ParE, annotated as a plasmid stabilization protein, is a toxin of bacterial toxin-antitoxin systems, here from Pseudomonadota. The site considered on it spans helices and an adjoining strand, and its partner is a 64-residue minibinder. All structures and binding effects described here are predicted by computation; none was measured in a laboratory.

Target sequence: MKPKEWALDISSVALRDYQEILVWTQSQFSSQQARIYAQTIASALQELQGGPDIPGVKWRPELGKKIASLHVARKGYKGRHFVIFNVIENSAVIRVLRLFHDSMDLQRHQLSFDTKDDLVDKKDDAE

Starting binder: HFPLREVRRSLPPDVTLEELIEAMIDYFREAVRRATGEEEIENRFISLKDFEQFTEVILEYLAQ

Computed backbone of the complex, before any changes:
């Protein structure tokens, strides 16, 4: 059973990706374009609050257990990034892991999600 | 109320963007850590409001 609204947990690495994207956008285009792109990314994250079972989500088993992606270019928004996230179904959490440019070969960059899973505090609830 | 703007104001005017980002991330980590205590964390990073505040601080920094 899927809850109506999922919680977002945005990793520190993903926040740094986001900051780099905004800096780049502002430097290449303008502060206004950086603000528009921030809205585009936020819109994609807002849609993920409805759960991972939405149009555009692609499961990425090559990247790891319960890893998926969502491209931010949706519903007329323009963008060139994937939201890479982990799905934790038993607690209804979407953990945003990275924001990668869509030109990147995700597997070739040897992305390693879940390799440092310290879930001993919650016993064996690793996802 | 805008807690991440208070984080910005607690730092020197010449703070680097990297230092500002780390301070804001530390703020979120502390908020999550408190979730195991008696305090409920209304500004946990799980909300888009927190994300919007993070965005605003970055954009304000870049505009100065």
């Amino acid at each position: 059973m899927k809850p109506k609204e999922w919680a977002l947990d945005i990793s520190s690495v993903a926040l740094r990706d986001y900051q780099e994207i905004l800096v780049w956008t502002q430097s290449q285009f303008s502060s206004q374009q950086a603000r528009i792109y921030a809205q585009t990314i936020a819109s994609a994250l807002q849609e993920l609050q409805g759960g991972p079972d939405i149009p555009g989500v692609k499961w990425r088993p090559e990247l790891g257990k319960k890893i998926a992606s969502l491209h931010v270019a949706r519903k007329g928004y323009k963008g060139r990034h994937f939201v890479i996230f982990n799905v934790i179904e038993n607690s209804a959490v979407i953990r945003v892991l990275r924001l990668f440019h869509d030109s990147m070969d995700l597997q070739r960059h040897q992305l390693s999600f879940d390799t440092k899973d310290d879930l001993v505090d919650k016993k064996d609830d690793a996802e | 109320h805008f807690p991440l703007r208070e984080v910005r104001r607690s730092l020197p005017p010449d703070v680097t963007l990297e230092e500002l980002i780390e301070a804001m991330i530390d703020y979120f980590r502390e908020a999550v850590r408190r979730a195991t205590g008696e305090e409920e964390i209304e500004n946990r990073f799980i909300s888009l409001k927190d994300f919007e505040q993070f965005t605003e601080v970055i954009l304000e920094y870049l505009a100065q």

In the starting model, the binder's second helix lies against target Ser12, Leu15, Arg16 and Gln19, while its strand meets target Ile10. Its third helix runs from target Leu8 and Leu45, past Tyr18, to Gln26 and Arg35. Each mutant is made from, and compared with, the current lead, meaning the best design so far. Substituted residues always belong to the binder.

The first mutant combines Leu17 to His, in the second helix, with Leu48 to Tyr, in the third. Leu17 touches target Gln19, and Leu48 lies against target Leu8, Leu45 and Gln46. The pair ranks lower. His17 finds no steady partner, whereas Tyr48 retains the leucine's contacts and adds hydrogen bonds. Binder Phe28 also leaves target Leu15. Position 17 is the likelier cause, though this mutant cannot separate the substitutions.

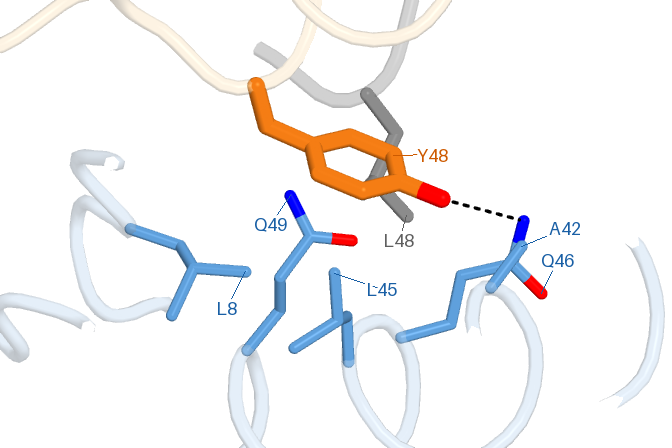
Leu48 to Tyr, with the old side chain in gray, the new one in orange, and target Leu8, Leu45, Gln46 and Gln49 in blue. The close-ups each come from a single predicted structure, whose polar contacts are dashed; a bond that most other predictions lack is treated as absent in the text.

Leu48 to Gly comes with Ile58 to Met, which replaces a third-helix residue resting on target Gln19 and Leu22. Together they are expected to hurt. Met58 holds those contacts and adds target Tyr18, but Gly48 makes only a backbone hydrogen bond with target Leu8. Lost nonpolar packing, and glycine's poor support of helices, are plausible reasons.

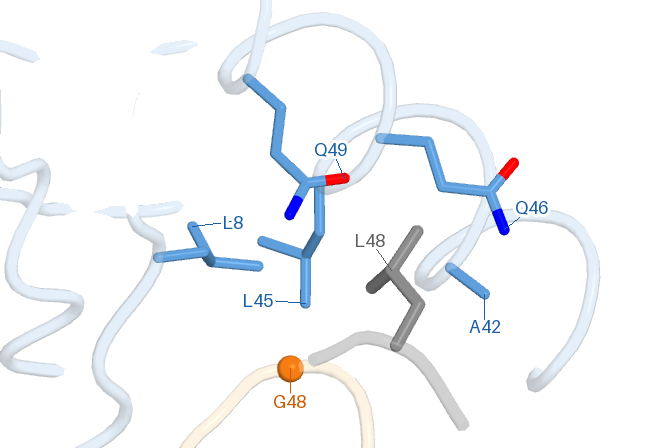
Leu48 to Gly, beside target Leu8, Leu45 and Gln46.

Leu17 to Ser changes only the leucine that touches target Gln19. This mutant ranks far lower. Ser17 makes no lasting contact with ParE, and new hydrogen bonds from binder Leu48 and Glu52 do not compensate. A small polar side chain probably cannot reach the target, and it may also support the binder's fold less well.

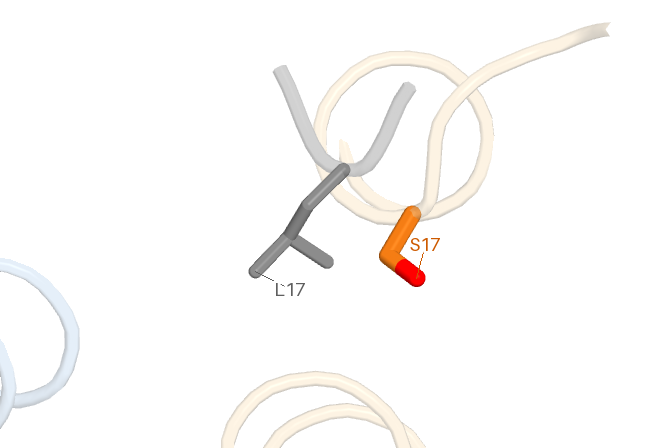
Leu17 to Ser, with the old binder laid onto the new pose and no target residue near enough to draw.

Phe45 to Ser alters the binder's strand, where the ring leans on target Ile10. The ranking is essentially unchanged. Ser45 only grazes target Ala7, Leu8 and Asp9, suggesting that the ring contributes little in this design.

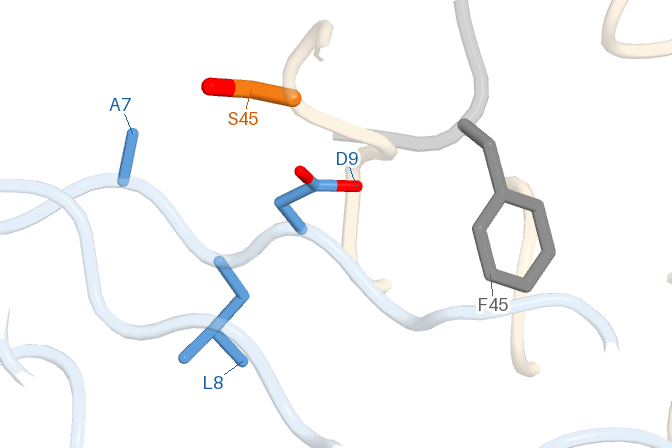
Phe45 to Ser near target Ala7, Leu8 and Asp9, with the old binder laid onto the new pose.

Phe45 to Val replaces the same ring, now alongside Glu56 to Asp, at a third-helix position that forms a salt bridge with target Arg35. The mutant ranks about level with the current lead. Val45 skims target Ala7 and Leu8, binder Ile46 picks up target Ile10, and Asp56 preserves the bridge. Keeping the charge and shifting the nonpolar contact to a neighbor may explain the tolerance.

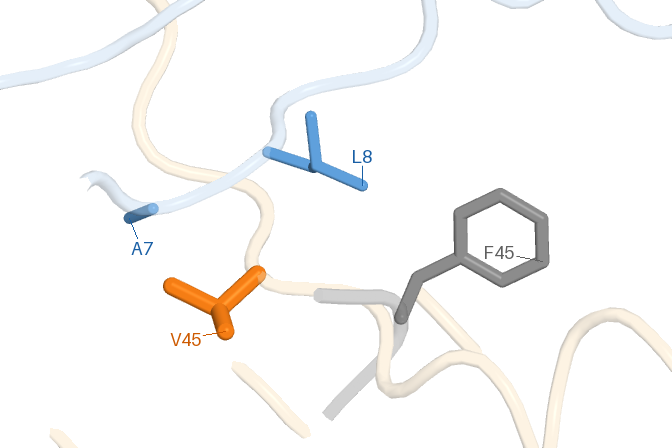
Phe45 to Val near target Ala7 and Leu8, with the old binder superimposed on the new pose.

Phe45 to Tyr adds a hydroxyl to the ring beside target Ile10. It is expected neither to help nor to hurt. Tyr45 spreads across target Asp9, Ile10, Ser11 and Arg95, and the contacts do not explain why this wider reach brings no gain.

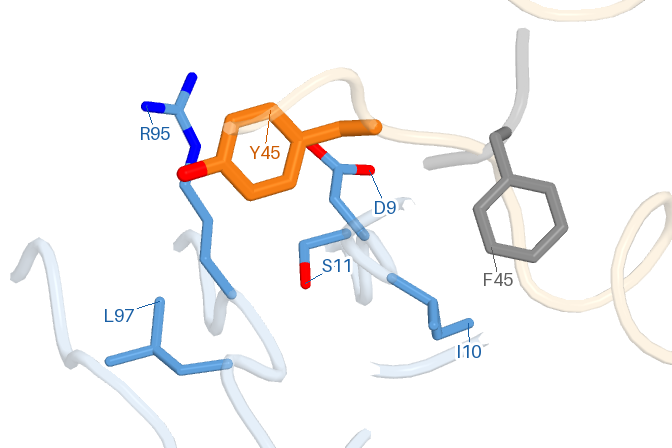
Phe45 to Tyr near target Asp9, Ile10, Ser11 and Arg95, with the old binder laid onto the new pose.

Leu48 to Tyr now appears alone, replacing the leucine against target Leu8, Leu45 and Gln46. It ranks about the same. The tyrosine keeps those partners, reaches target Gln49, and hydrogen-bonds to target Gln46 and, backbone to backbone, to Leu8. The site seems to accept either bulky side chain, which points to His17 as the liability in the first mutant.

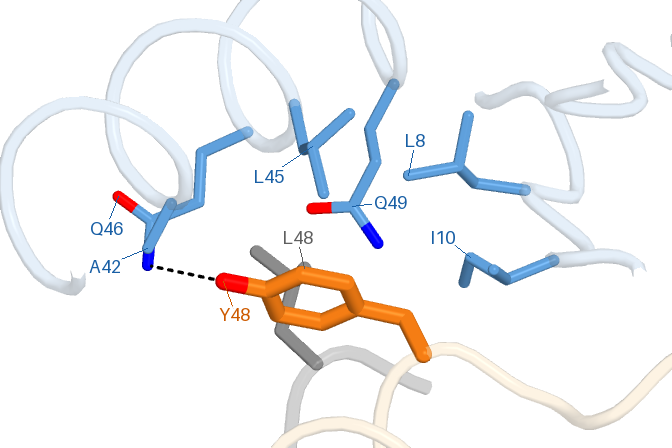
Leu48 to Tyr among target Leu8, Ile10, Leu45, Gln46 and Gln49.

Phe45 to Trp enlarges the ring that meets target Ile10. The ranking hardly moves, and the starting design remains the current lead. Trp45 covers target Asp9, Ile10, Ser11, Arg95 and Leu97. Since serine does about as well, side-chain coverage here appears to matter little.

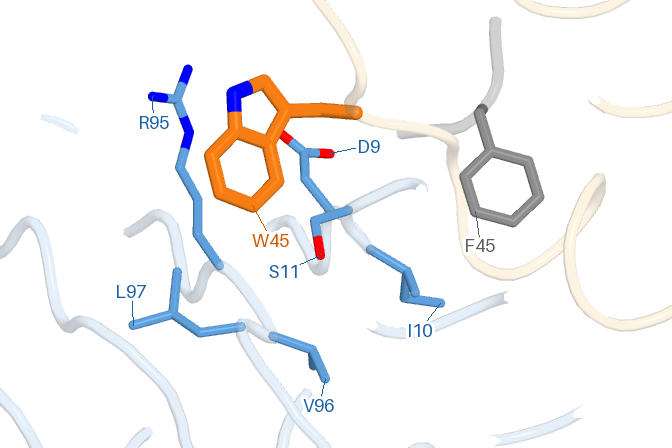
Phe45 to Trp near target Asp9, Ile10, Ser11, Arg95 and Leu97, with the old binder superimposed on the new pose.

Thr55 to Phe replaces a third-helix residue that touches target Tyr18 and hydrogen-bonds to it. The mutant ranks higher and becomes the current lead. Phe55 lies over target Ala38, Gln39 and Ala42, where the small alanines plausibly leave room for a ring. The whole binder also shifts: Leu17 moves from target Gln19 to Leu22, Val23 and Gln26, while binder Phe28 leaves target Leu15 and the Glu56 salt bridge opens. The benefit may owe as much to this new seating as to the ring itself.

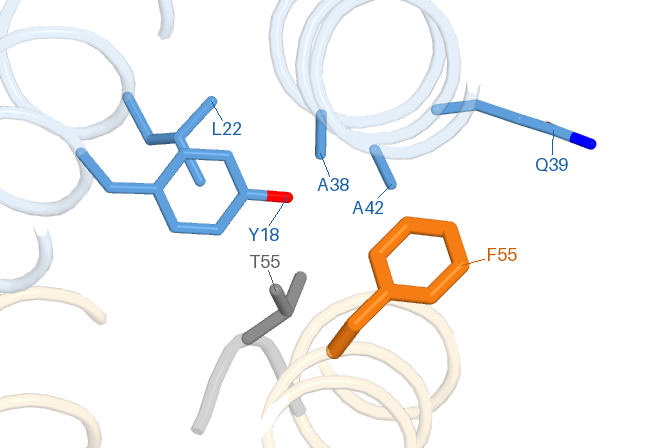
Thr55 to Phe, with target Tyr18, Ala38, Gln39 and Ala42.

Glu22 to Asp and Leu59 to Ala shorten side chains in the second and third helices. Glu22 forms a salt bridge with target Arg16, and Leu59 rests on target Arg35. The combination is expected to help, and both substitutions are carried forward. Asp22 hydrogen-bonds to target Gln19, and the backbone of Ala59 to target Arg35. These polar contacts may suit the shifted pose, but neither substitution can be credited alone.

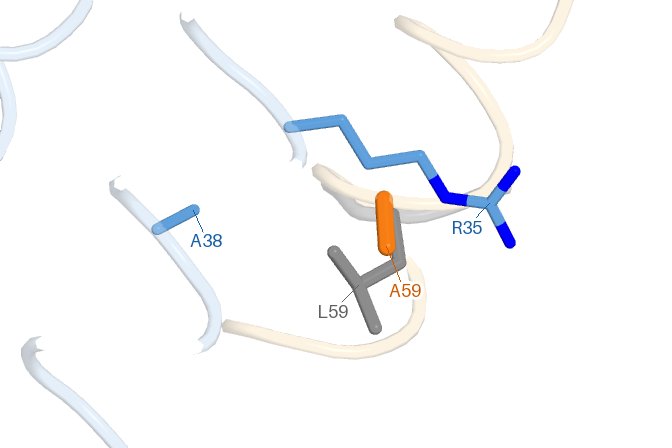
Leu59 to Ala, beside target Arg35 and Ala38.

Ala59 to Trp puts a large ring on the residue whose backbone bonds to target Arg35. There is no appreciable change in rank, so alanine stays. Trp59 keeps the hydrogen bond and lies along the arginine. Small size is apparently unnecessary here, and the shared backbone contact may count for more.

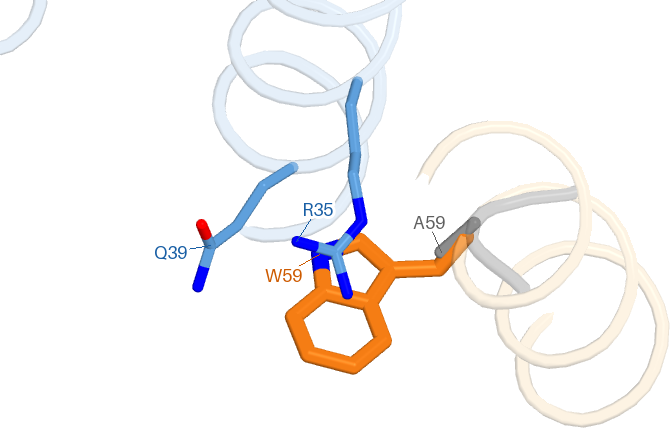
Ala59 to Trp, beside target Arg35 and Gln39.

Arg44 to Phe falls in the loop before the binder's strand, where the arginine shares a backbone hydrogen bond with target Ser12. It ranks higher and joins the current lead. Phe44 keeps that bond, makes a further one through its backbone, and settles against the serine. Nearby, binder Asn43 bonds to target Ser12, Phe45 reaches target Phe113, and Ile46 takes over target Ile10 from binder Leu48. The ring seems to seat this whole segment more closely; removing a positive charge near target Arg16 might also contribute.

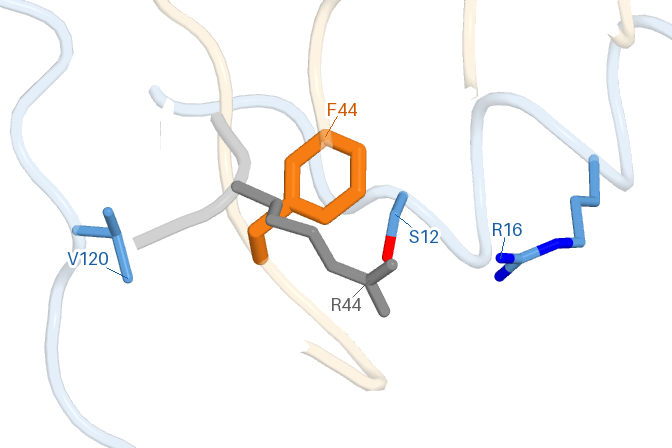
Arg44 to Phe, with target Ser12, Arg16 and Val120.

Phe44 to Asn exchanges the ring on target Ser12 for a small neutral amide. This is expected to hurt, and phenylalanine is retained. Asn44 has only the backbone bond that arginine made, and the contacts just gained by binder Asn43, Phe45 and Ile46 disappear. Phenylalanine's advantage therefore seems to involve packing, beyond the mere removal of charge.

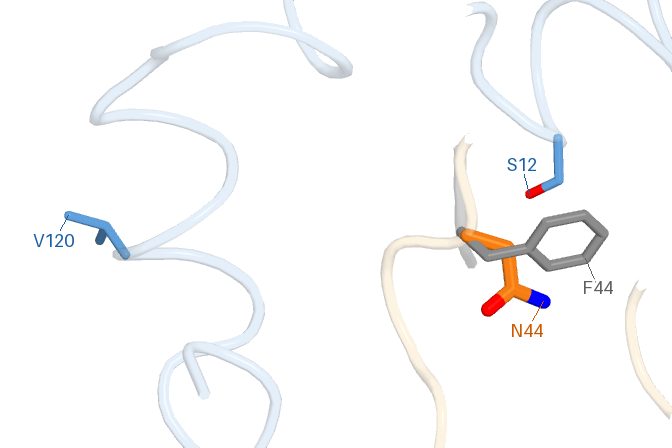
Phe44 to Asn, with target Ser12 and Val120.

Leu62 to Ile alters the end of the third helix, which meets target Ser31, Ala34 and Arg35. The two isomers rank about equally, and leucine stays. Ile62 touches the same residues, although binder Ala63 loses target Arg35. Similar nonpolar bulk probably serves regardless of branching.

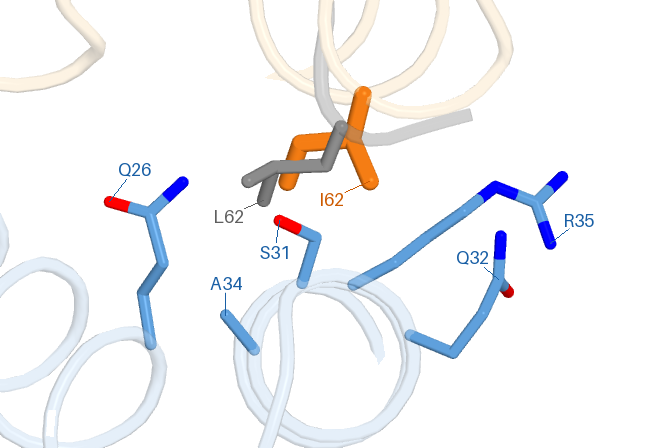
Leu62 to Ile, facing target Ser31, Ala34 and Arg35.

His1 to Asn, at a terminus with no steady target partner, accompanies Phe55 to Thr, which removes the ring from target Ala38, Gln39 and Ala42. The ranking is about the same, leaving the current lead in place. Asn1 remains unengaged, while Thr55 regains its hydrogen bond to target Tyr18 and still touches both alanines. With the intervening substitutions present, the binder may no longer need the ring to sit against this patch.

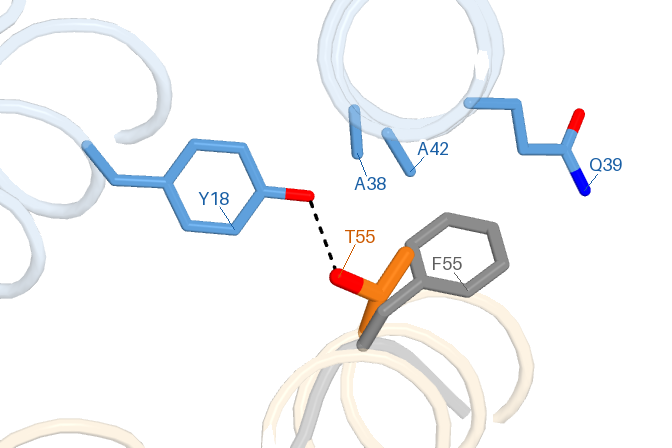
Phe55 to Thr, with target Tyr18, Ala38, Gln39 and Ala42.

Leu17 to Val shortens the side chain now lying against target Leu22, Val23 and Gln26. The predicted effect is neutral, and it is not adopted. Val17 retains only target Val23, and binder Ile58 loses target Leu22. Binder Glu18, however, comes against target Gln19 and Val23, which may offset the losses.

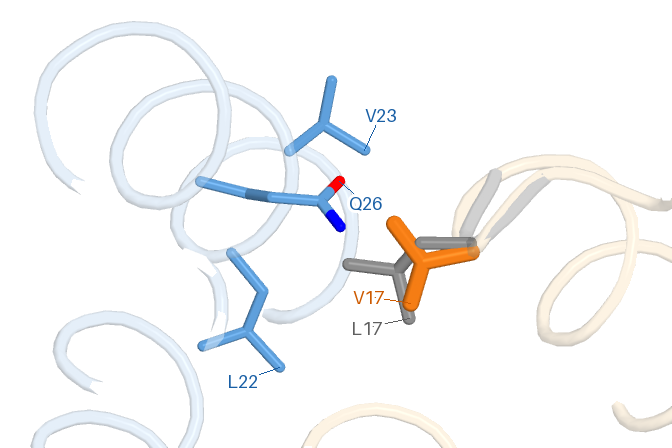
Leu17 to Val, near target Leu22, Val23 and Gln26.

Leu17 to Gln offers a polar side chain to the leucine's same patch of target Leu22, Val23 and Gln26. It ranks alongside the current lead without replacing it. Gln17 touches target Leu22 and Val23 and hydrogen-bonds to target Gln26 and the Leu22 backbone, while binder Ile58 again loses that leucine. Staying in contact may matter more than being nonpolar, although histidine and serine, which lose contact, are tested only before the pose shifts.

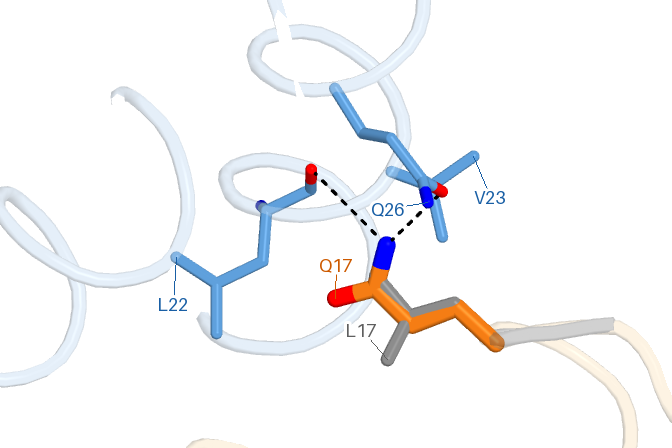
Leu17 to Gln, near target Leu22, Val23 and Gln26.

The best design overall carries Glu22 to Asp, Arg44 to Phe, Thr55 to Phe and Leu59 to Ala. It ranks far higher than the start, and its interface is predicted with confidence.

Final binder: HFPLREVRRSLPPDVTLEELIDAMIDYFREAVRRATGEEEIENFFISLKDFEQFFEVIAEYLAQ

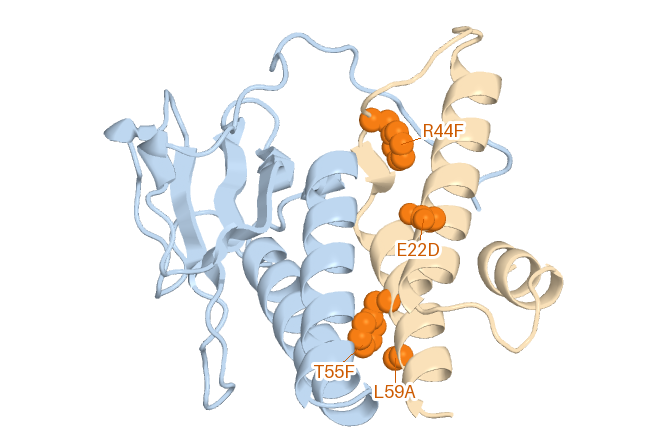
The final complex, with the target in pale blue, the binder in pale orange, and side chains that differ from the start as orange spheres.

Against ParE, the predictions favor backbone pairing along the target's strand together with nonpolar packing across its helices. Binder Phe44, Ile46 and Leu48 form backbone hydrogen bonds with target Ser12, Ile10 and Leu8, respectively. An aromatic ring is preferred to arginine or asparagine at position 44, leucine or tyrosine suits 48, and 45 tolerates sizes from serine to tryptophan in the starting design. Binder Phe51 and Phe54 cover target Leu15 and Tyr18, though no mutant tests them.

Elsewhere on the binder, the models favor phenylalanine at 55 over target Ala38 and Ala42, with threonine apparently comparable once the other substitutions are present. They also favor Asp22 and Ala59 as a pair, and accept leucine or isoleucine at 62. Position 17 does best with a side chain that stays on the target helix, as leucine, valine and glutamine do. The choices to avoid are serine and probably histidine at 17, probably glycine at 48, and giving up the ring at 44. Extra contacts alone are an unreliable guide, since larger rings at 45, 48 and 59 touch more of ParE without improving predicted binding.